The target is an ArsR family transcriptional regulator from Bacteroidota, possibly a single domain of the full protein. The site is a largely helical surface with adjoining loops and strands, and the binder is an antibody Fv with a heavy chain (HC) and a light chain (LC). All structures and outcomes here are computed rather than measured, with binding judged from predicted complexes.

Target sequence: MELKQIEKISKALSDSNRLKILQYMQQHQGKMECQEIGSFLDLTQPSISHHIKKLVEADLIQPQKEGRHYNYTIHAKTWEEYITSLTKM

Starting design: VH: EVQLQQSGAELVKPGASVKLSCTASGFDITYYLMHWVKQRPEQGLEWIGRILQFLGNIKYDPKFQGKATITADTSSNAAYLQLSSLTSEDTAVYFCARFRSRSNYWGQGTLVTVSS VL: DIVLTQSPASLAVSLGQRATISCRASESLIGLGSNNLHWYQQKPGQPPKLLIYRDEPNPSGIPTRFSGSGSRTDFTLTINPVEADDVATYYCQQGGTAPIAFGGGTKLEIK

Predicted starting complex, target first:
Amino acid sequence: MELKQIEKISKALSDSNRLKILQYMQQHQGKMECQEIGSFLDLTQPSISHHIKKLVEADLIQPQKEGRHYNYTIHAKTWEEYITSLTKM
Amino acid sequence: EVQLQQSGAELVKPGASVKLSCTASGFDITYYLMHWVKQRPEQGLEWIGRILQFLGNIKYDPKFQGKATITADTSSNAAYLQLSSLTSEDTAVYFCARFRSRSNYWGQGTLVTVSS
Amino acid sequence: DIVLTQSPASLAVSLGQRATISCRASESLIGLGSNNLHWYQQKPGQPPKLLIYRDEPNPSGIPTRFSGSGSRTDFTLTINPVEADDVATYYCQQGGTAPIAFGGGTKLEIK
Repeated sequence: MELKQIEKISKALSDSNRLKILQYMQQHQGKMECQEIGSFLDLTQPSISHHIKKLVEADLIQPQKEGRHYNYTIHAKTWEEYITSLTKM
Repeated sequence: EVQLQQSGAELVKPGASVKLSCTASGFDITYYLMHWVKQRPEQGLEWIGRILQFLGNIKYDPKFQGKATITADTSSNAAYLQLSSLTSEDTAVYFCARFRSRSNYWGQGTLVTVSS
Repeated sequence: DIVLTQSPASLAVSLGQRATISCRASESLIGLGSNNLHWYQQKPGQPPKLLIYRDEPNPSGIPTRFSGSGSRTDFTLTINPVEADDVATYYCQQGGTAPIAFGGGTKLEIK
């Protein structure tokens, strides 16, 4: 994994709300509907969209659109490569 | 099989407190949003609040702030609703529920009767 | 806080006919590109049962004669055709933001 991508992932993980989103997803087979975030985080809609965008841009989660709805899944390979890269630093 | 088993009916005096339980089977409540809903006789449904235990996230409808306390216990796999300073307005059936996407499970409800 | 207003409060419909129940939200329910409105059926002595989840296909075990429609602030539950087993109270619910709101309910009777 290139240093630029390691940096992008590290920046995405340096936010407590994004960590909570990932923790929630991990407990649910790595899956989440977008509207679930508002159920356990006290955030505005723009803030929720911002956090999702950051996680997607870091390749930590991946969207799957079904009609007007998005489901998100944890990008397990990205996570594995990130951890491996950190242990080799 | 997912099931929510609620504690039995309560007959209590005004000014007292009561603690209702909701025991889950078929899943670990630690990782699910657990909700409490009030239904007075011949009236509609009122959301009381919810808990997500592993993140320590608890939220109440403002109308129930100070009236309701929601907790959960991982070891007993149960959620709890405590109601304080009971009045006749608290006479209702109280449901626990697990809401997640299309997955929607309700307990059978617990009748609380506040009678002098 | 979001307020849901259901109408009518009660409705009497002949067997085989169409029942239409309205739910109006005090503000738009479109969150993250979707409507966050659900419909429940409740029979006496029972907990509510999910009938319609957002604008998605009916949950498992829910007949296609139950359908939800609408967007933003105006939503409709349609039961067509009405059967004897449909005698119940119906509630809309918004599930997007706390505090979660329920409509006041609509009692359906067979005339």

Numbering is sequential along each chain. Initially, the HC covers target Y24, H28, S39 and F40, while the LC meets target E33, C34, Q35 and H69. Each trial is built on and compared with the working design, the best so far.

## Trial 1: HC Y32Q

Swap in HC Y32Q and the binder is predicted to bind much more weakly. The CDR-H1 tyrosine rests against target H28, whereas the glutamine variant yields no reliable pose. The aromatic ring may support this edge of the interface, and the starting design is kept.

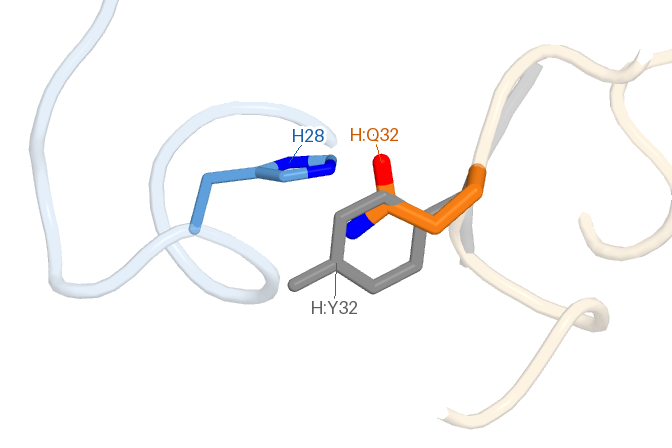
HC Y32Q beside target H28, with the old side chain in gray, the new one in orange and target residues in blue. Throughout, dashed lines are the polar contacts of just the one model drawn; the description keeps to bonds found in a majority of the models.

## Trial 2: HC L52F, LC R54T

Predicted binding after HC L52F and LC R54T is weaker. In CDR-H2, phenylalanine keeps the leucine's contacts with target Y24 and F40. In CDR-L2, threonine gives up the arginine's salt bridge to target E33 and hydrogen bonds to Q35 and H69, only grazing Q35. That loss is a plausible cause, though it is not isolated. Neither replacement is kept.

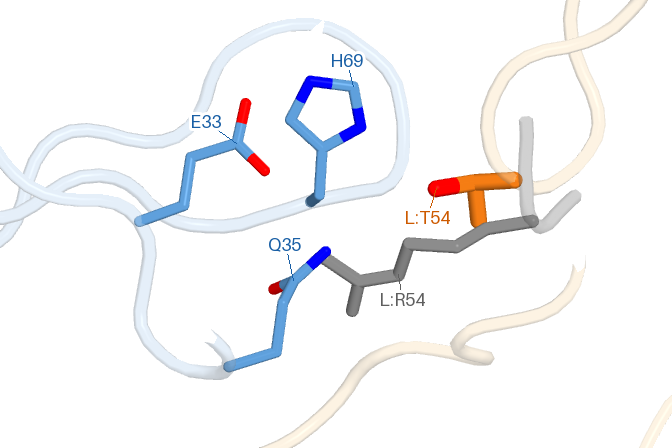
LC R54T with target E33, Q35 and H69.

## Trial 3: HC Y32R, HC R50Y, LC G33E

As far as predicted binding goes, combining HC Y32R, HC R50Y and LC G33E is highly detrimental. Beforehand, HC Y32 lies against target H28, HC R50 hydrogen-bonds to the backbone of target S39, and LC G33 has no consistent contact. The variant cannot be placed reliably, so contacts offer no explanation, although losing HC Y32 was already costly alone. The set is dropped.

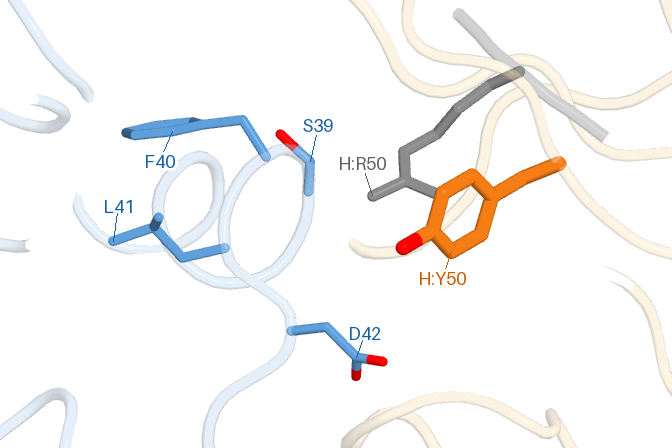
HC R50Y with target S39, F40, L41 and D42.

## Trial 4: HC F54Y, HC R100Y, LC G31L

The combination of HC F54Y, HC R100Y and LC G31L is roughly neutral for predicted binding. HC Y54 retains target Q23 and Q27 but loses Y24. In CDR-H3, HC Y100 hydrogen-bonds to target H28 but forfeits the arginine's salt bridge to E36 and hydrogen bonds to Y24 and the K31 backbone. LC L31 adds packing against target C34, Q45 and I48. Gains and losses may cancel, and the working design is unchanged.

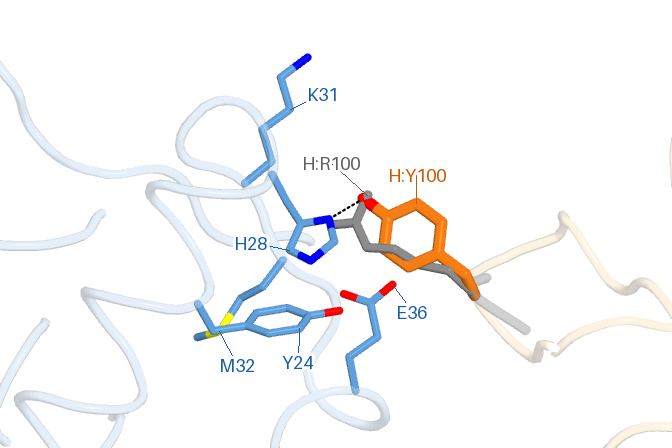
HC R100Y with target Y24, H28, K31, M32 and E36.

## Trial 5: LC G31L

For binding to the target, LC G31L alone is predicted to be beneficial. The CDR-L1 glycine only brushes target Q45, while leucine lies against C34, Q45 and I48, probably burying nonpolar surface that glycine cannot cover. HC R50 also gains contact with target F40. The result implies that the HC replacements of trial 4 together offset this gain. LC G31L enters the working design.

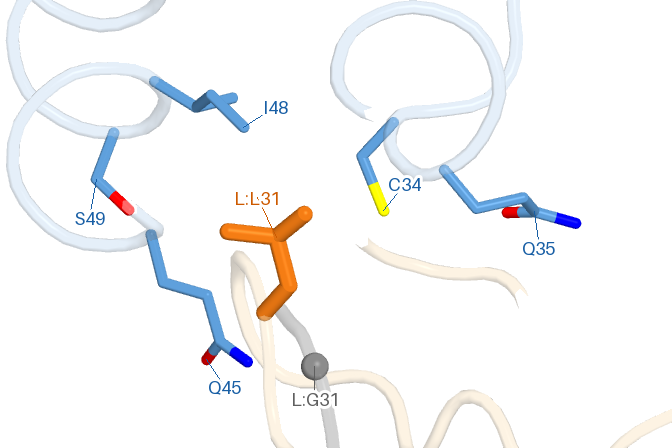
LC G31L with target C34, Q35, Q45, I48 and S49.

## Trial 6: HC L52M, LC S28Y

Swap in HC L52M and LC S28Y and the model gives a weaker binder. Methionine still meets target Y24 and F40, and LC Y28 keeps the serine's backbone hydrogen bond to target Q45. These preserved contacts do not explain the decline. Both replacements are set aside.

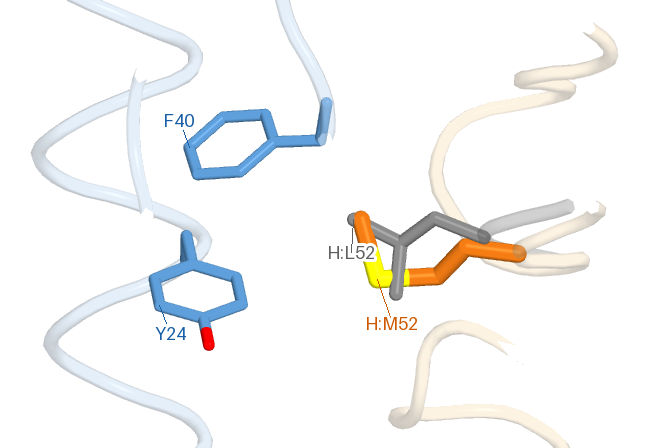
HC L52M with target Y24 and F40.

## Trial 7: LC I30V, LC S34E, LC E56D

Computed binding after LC I30V, S34E and E56D is stronger. LC V30, like the isoleucine, hardly reaches target Q45. LC E34 trades the serine's hydrogen bond to target H69 for packing against C34 and H69. LC E56 sat near the like-charged target E33, whereas the shorter aspartate forms a salt bridge with R68. Better charge pairing is a likely contributor, but no replacement is isolated. All three are carried forward.

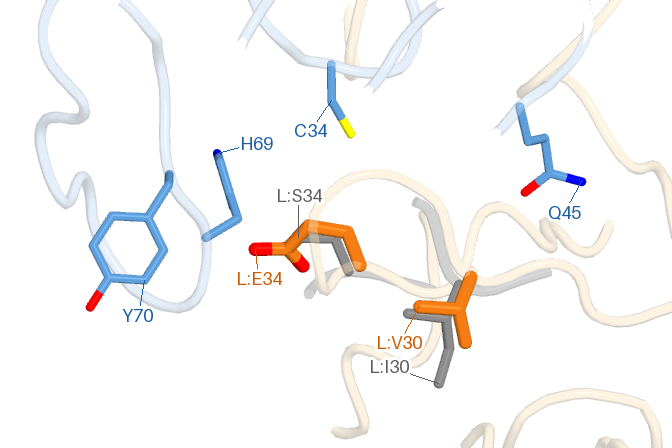
LC S34E and I30V with target C34, Q45, H69 and Y70.

## Trial 8: HC R100W, LC L32M, LC G95P

In terms of modelled binding, the set HC R100W, LC L32M and LC G95P is strongly detrimental. Tryptophan hydrogen-bonds to target Y24 and E36 but cannot keep the salt bridge to E36. LC M32 still meets target C34, S49 and I52, exchanging Y72 for K53. In CDR-L3, proline, which lacks a backbone NH, loses the glycine's backbone hydrogen bond to target S39. Either polar loss could matter, and the set is discarded.

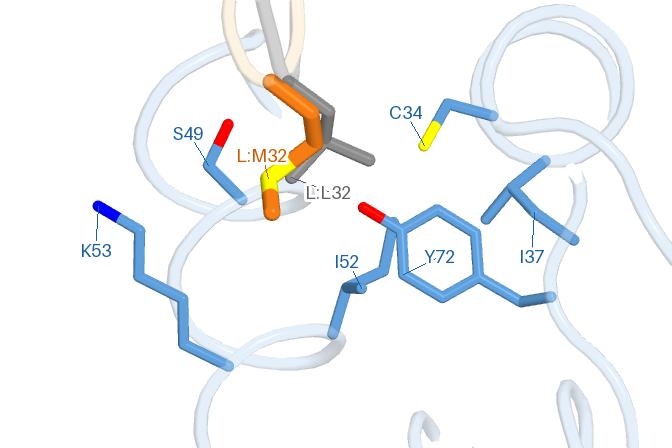
LC L32M with target C34, I37, S49, I52, K53 and Y72.

## Trial 9: HC L33R, LC L32Y

Pairing HC L33R with LC L32Y is predicted to be very unfavorable for binding. HC L33 lies against target S39 and F40; arginine leaves F40, adding hydrogen bonds to Y24 and S39 and a salt bridge to E36. LC Y32 abandons target S49, I52 and Y72 for Q35, Q45 and I48. HC R50 and L52 also lose contacts, suggesting that the larger side chains disturb the fit despite the new polar bonds. Neither is retained.

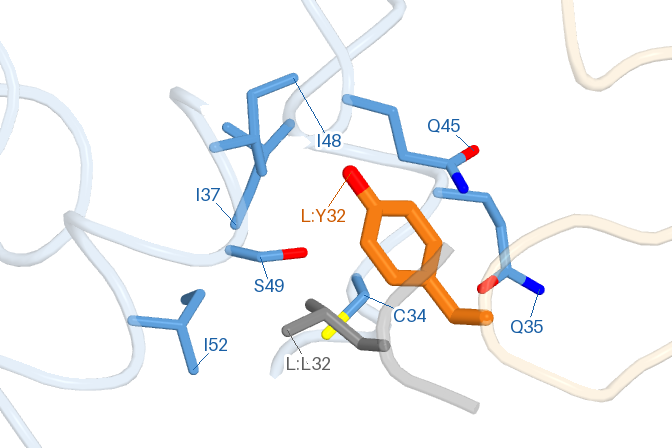
LC L32Y with target C34, Q35, I37, Q45, I48, S49 and I52.

## Trial 10: HC S101H, LC G95S

For target binding, HC S101H with LC G95S is expected to be harmful. Histidine presses against target E33 and E36, moving the serine's hydrogen bond from E33 to E36. LC S95 loses the backbone hydrogen bond to target S39, as proline did. Both positions may suit their small original residues, which remain.

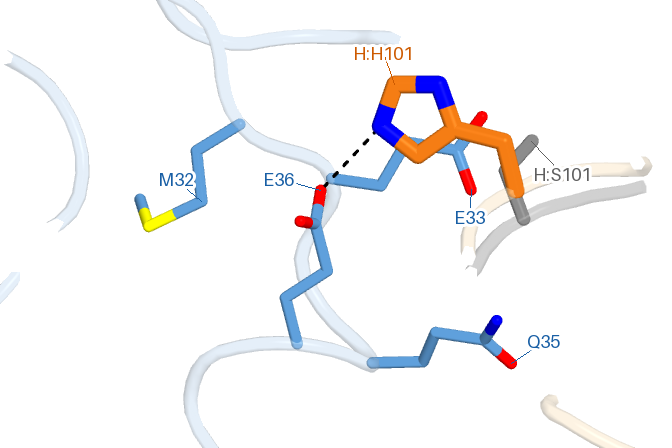
HC S101H with target M32, E33, Q35 and E36.

## Trial 11: HC R50K, HC N57A, LC N36D

Swap in HC R50K, HC N57A and LC N36D and the binder ends up weaker in the prediction. Lysine keeps the hydrogen bond to the target S39 backbone but loses the arginine's hold on F40. Alanine removes the asparagine's hydrogen bond to the target F40 backbone. Closer contact between LC D36 and target Q35 apparently does not compensate. The working design stands.

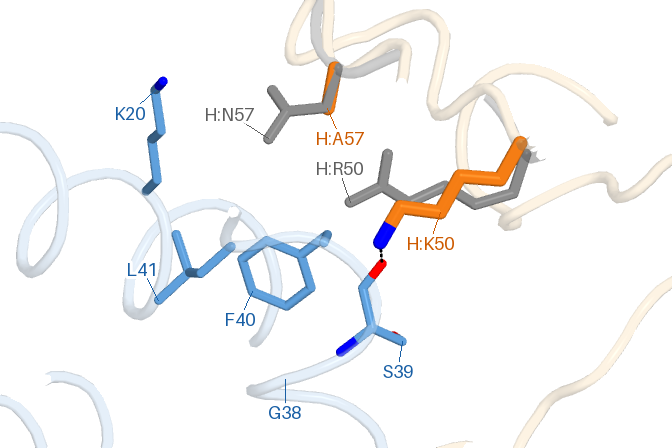
HC R50K and N57A with target K20, G38, S39, F40 and L41.

## Trial 12: LC L31P, LC E34F, LC A98G

Modelled binding after LC L31P, E34F and A98G is much weaker. Proline loses the leucine's packing on target C34, Q45 and I48. Phenylalanine keeps target C34 but shifts from H69 to Y70, and glycine loses the alanine's faint contact with target G38. Given trial 5, removing LC L31 probably contributes. None is adopted.

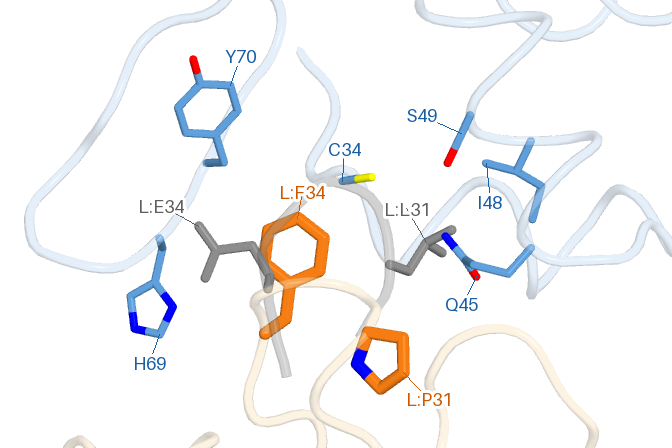
LC E34F and L31P with target C34, Q45, I48, S49, H69 and Y70.

## Trial 13: HC L33F

As far as computed binding goes, HC L33F is detrimental. Phenylalanine keeps the leucine's contacts with target S39 and F40 and also reaches Y24. The added contact brings no benefit, perhaps because the ring crowds a tight space. Leucine stays in the working design.

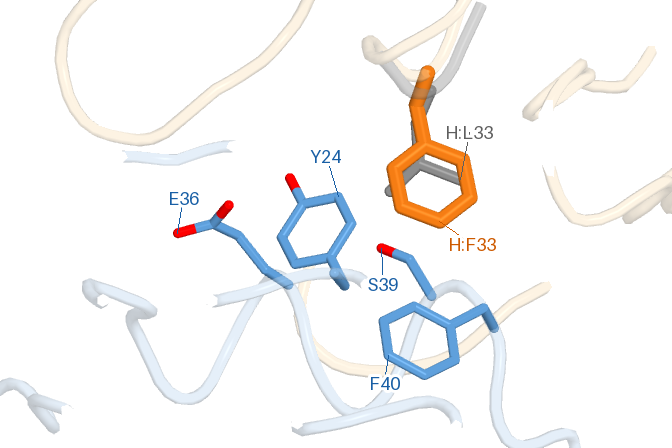
HC L33F with target Y24, E36, S39 and F40.

## Trial 14: LC S28G, LC L32I, LC D56N

The combination of LC S28G, L32I and D56N is unfavorable for predicted binding. Glycine preserves the backbone hydrogen bond to target Q45, and isoleucine keeps C34, S49 and I52 but loses Y72. Neutral asparagine gives up the salt bridge to target R68. This is consistent with a useful charge at LC 56, though the effects are not separated. The set is dropped.

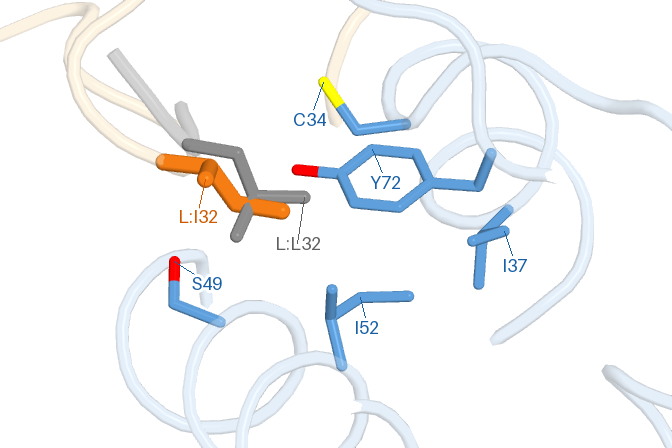
LC L32I with target C34, I37, S49, I52 and Y72.

## Trial 15: HC L52R

For binding to the target, HC L52R is predicted to be very harmful. Leucine sits against the rings of target Y24 and F40, while the arginine variant has no dependable pose. A long, charged side chain is probably ill suited to this hydrophobic patch. The replacement is rejected.

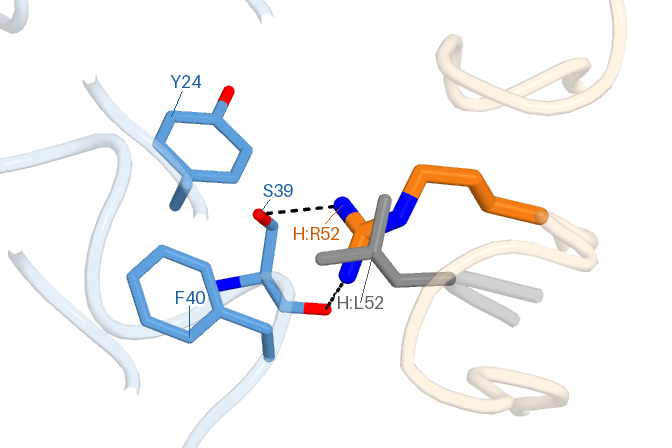
HC L52R with target Y24, S39 and F40.

## Trial 16: HC F54M, LC L31M, LC T97V

Swap in HC F54M, LC L31M and LC T97V and predicted binding roughly matches the working design. HC M54 retains target Q23, Y24 and Q27, and LC M31 retains C34, Q45 and I48 while adding Q35. LC V97 settles against target Q45, which threonine only skimmed. Methionine appears able to supply similar nonpolar packing at both positions. With no clear gain, nothing is carried forward.

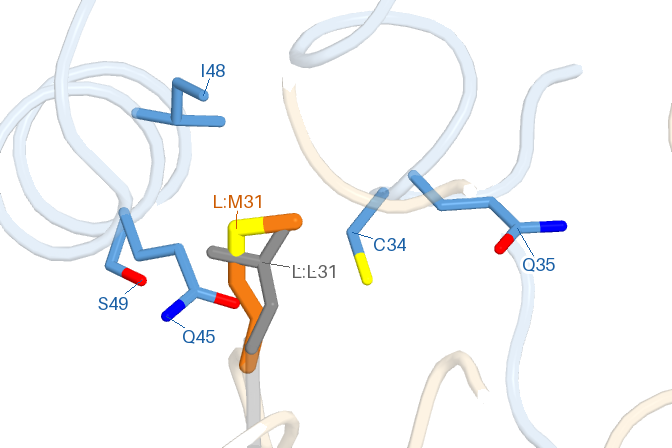
LC L31M with target C34, Q35, Q45, I48 and S49.

## Trial 17: HC R100Y, HC S101G, LC E34D

Expected binding after HC R100Y, HC S101G and LC E34D is weaker. Tyrosine again loses the salt bridge to target E36, and glycine exchanges the serine's hydrogen bond to E33 for a backbone bond to E36. LC D34 leaves target C34 and hydrogen-bonds to H69 and the Y70 backbone. LC D56 also loses its salt bridge to target R68. The lost charge pairs may outweigh the new bonds, and the set is discarded.

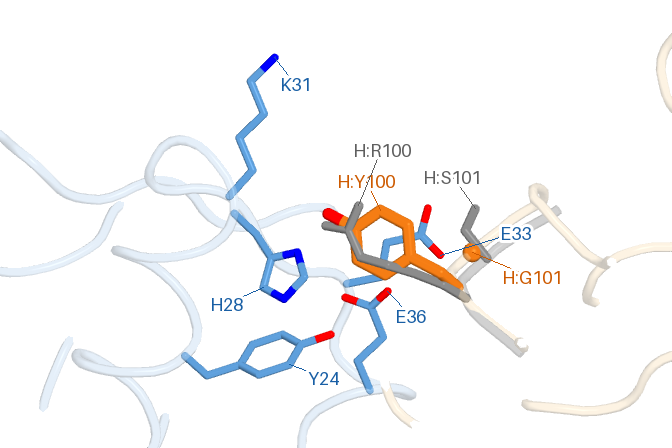
HC R100Y and S101G with target Y24, H28, K31, E33 and E36.

## Trial 18: HC L33V, LC A98S

As far as predicted binding goes, HC L33V with LC A98S is beneficial. Valine keeps target S39 but releases F40, and HC R50 now packs against S39 as well. LC A98 scarcely reached target G38, whereas serine bonds to its backbone through both main chain and side chain. LC G95 loses its hydrogen bond to target S39. Reduced crowding, the new bonds or both may explain the gain. Both replacements are kept.

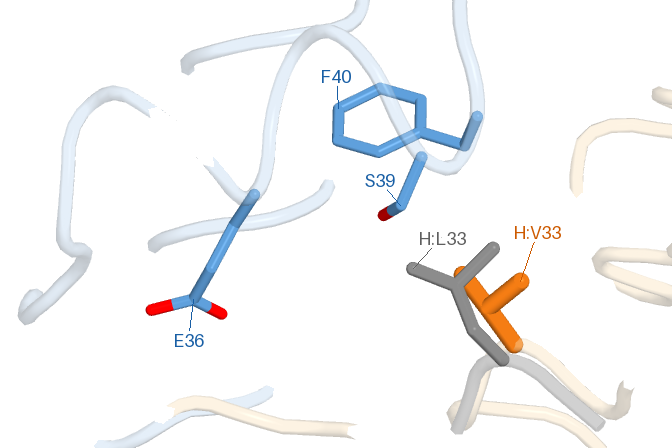
HC L33V with target E36, S39 and F40.

## The resulting design

The design from trial 18 is the best overall, with a confidently modelled interface and much stronger predicted binding than the start. It carries HC L33V and LC I30V, G31L, S34E, E56D and A98S.

Final design: VH: EVQLQQSGAELVKPGASVKLSCTASGFDITYYVMHWVKQRPEQGLEWIGRILQFLGNIKYDPKFQGKATITADTSSNAAYLQLSSLTSEDTAVYFCARFRSRSNYWGQGTLVTVSS VL: DIVLTQSPASLAVSLGQRATISCRASESLVLLGENNLHWYQQKPGQPPKLLIYRDDPNPSGIPTRFSGSGSRTDFTLTINPVEADDVATYYCQQGGTSPIAFGGGTKLEIK

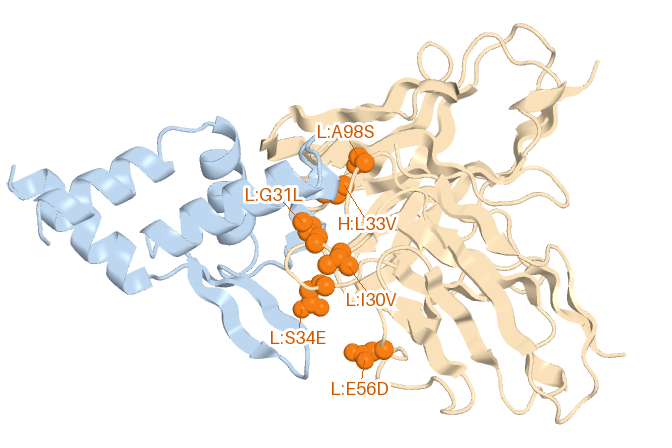
The whole final complex, with the target in pale blue, the binder in pale orange and side chains that differ from the start as orange spheres.

## What the predictions favor

The predictions favor nonpolar packing on two target patches. Around target Y24 and F40, this means leucine at HC 52 and phenylalanine, or possibly methionine, at HC 54, with HC Y32 against nearby H28. Across target C34, I48 and I52, it means leucines at LC 31 and 32, with methionine apparently tolerated at LC 31.

Around these patches, the favored designs match charges: HC R100 with target E36, LC R54 with target E33, and LC D56 with target R68. HC R50, HC N57 and LC S98 hydrogen-bond to the target backbone from G38 to F40, while HC S101 bonds to target E33 and LC E34 to H69. These preferences rest mostly on combined replacements and are less certain individually.

The predictions argue against glutamine at HC 32, arginine at HC 52 and bulk at HC 33. More tentatively, they disfavor proline at LC 31 or 95 and any replacement that removes one of those salt bridges.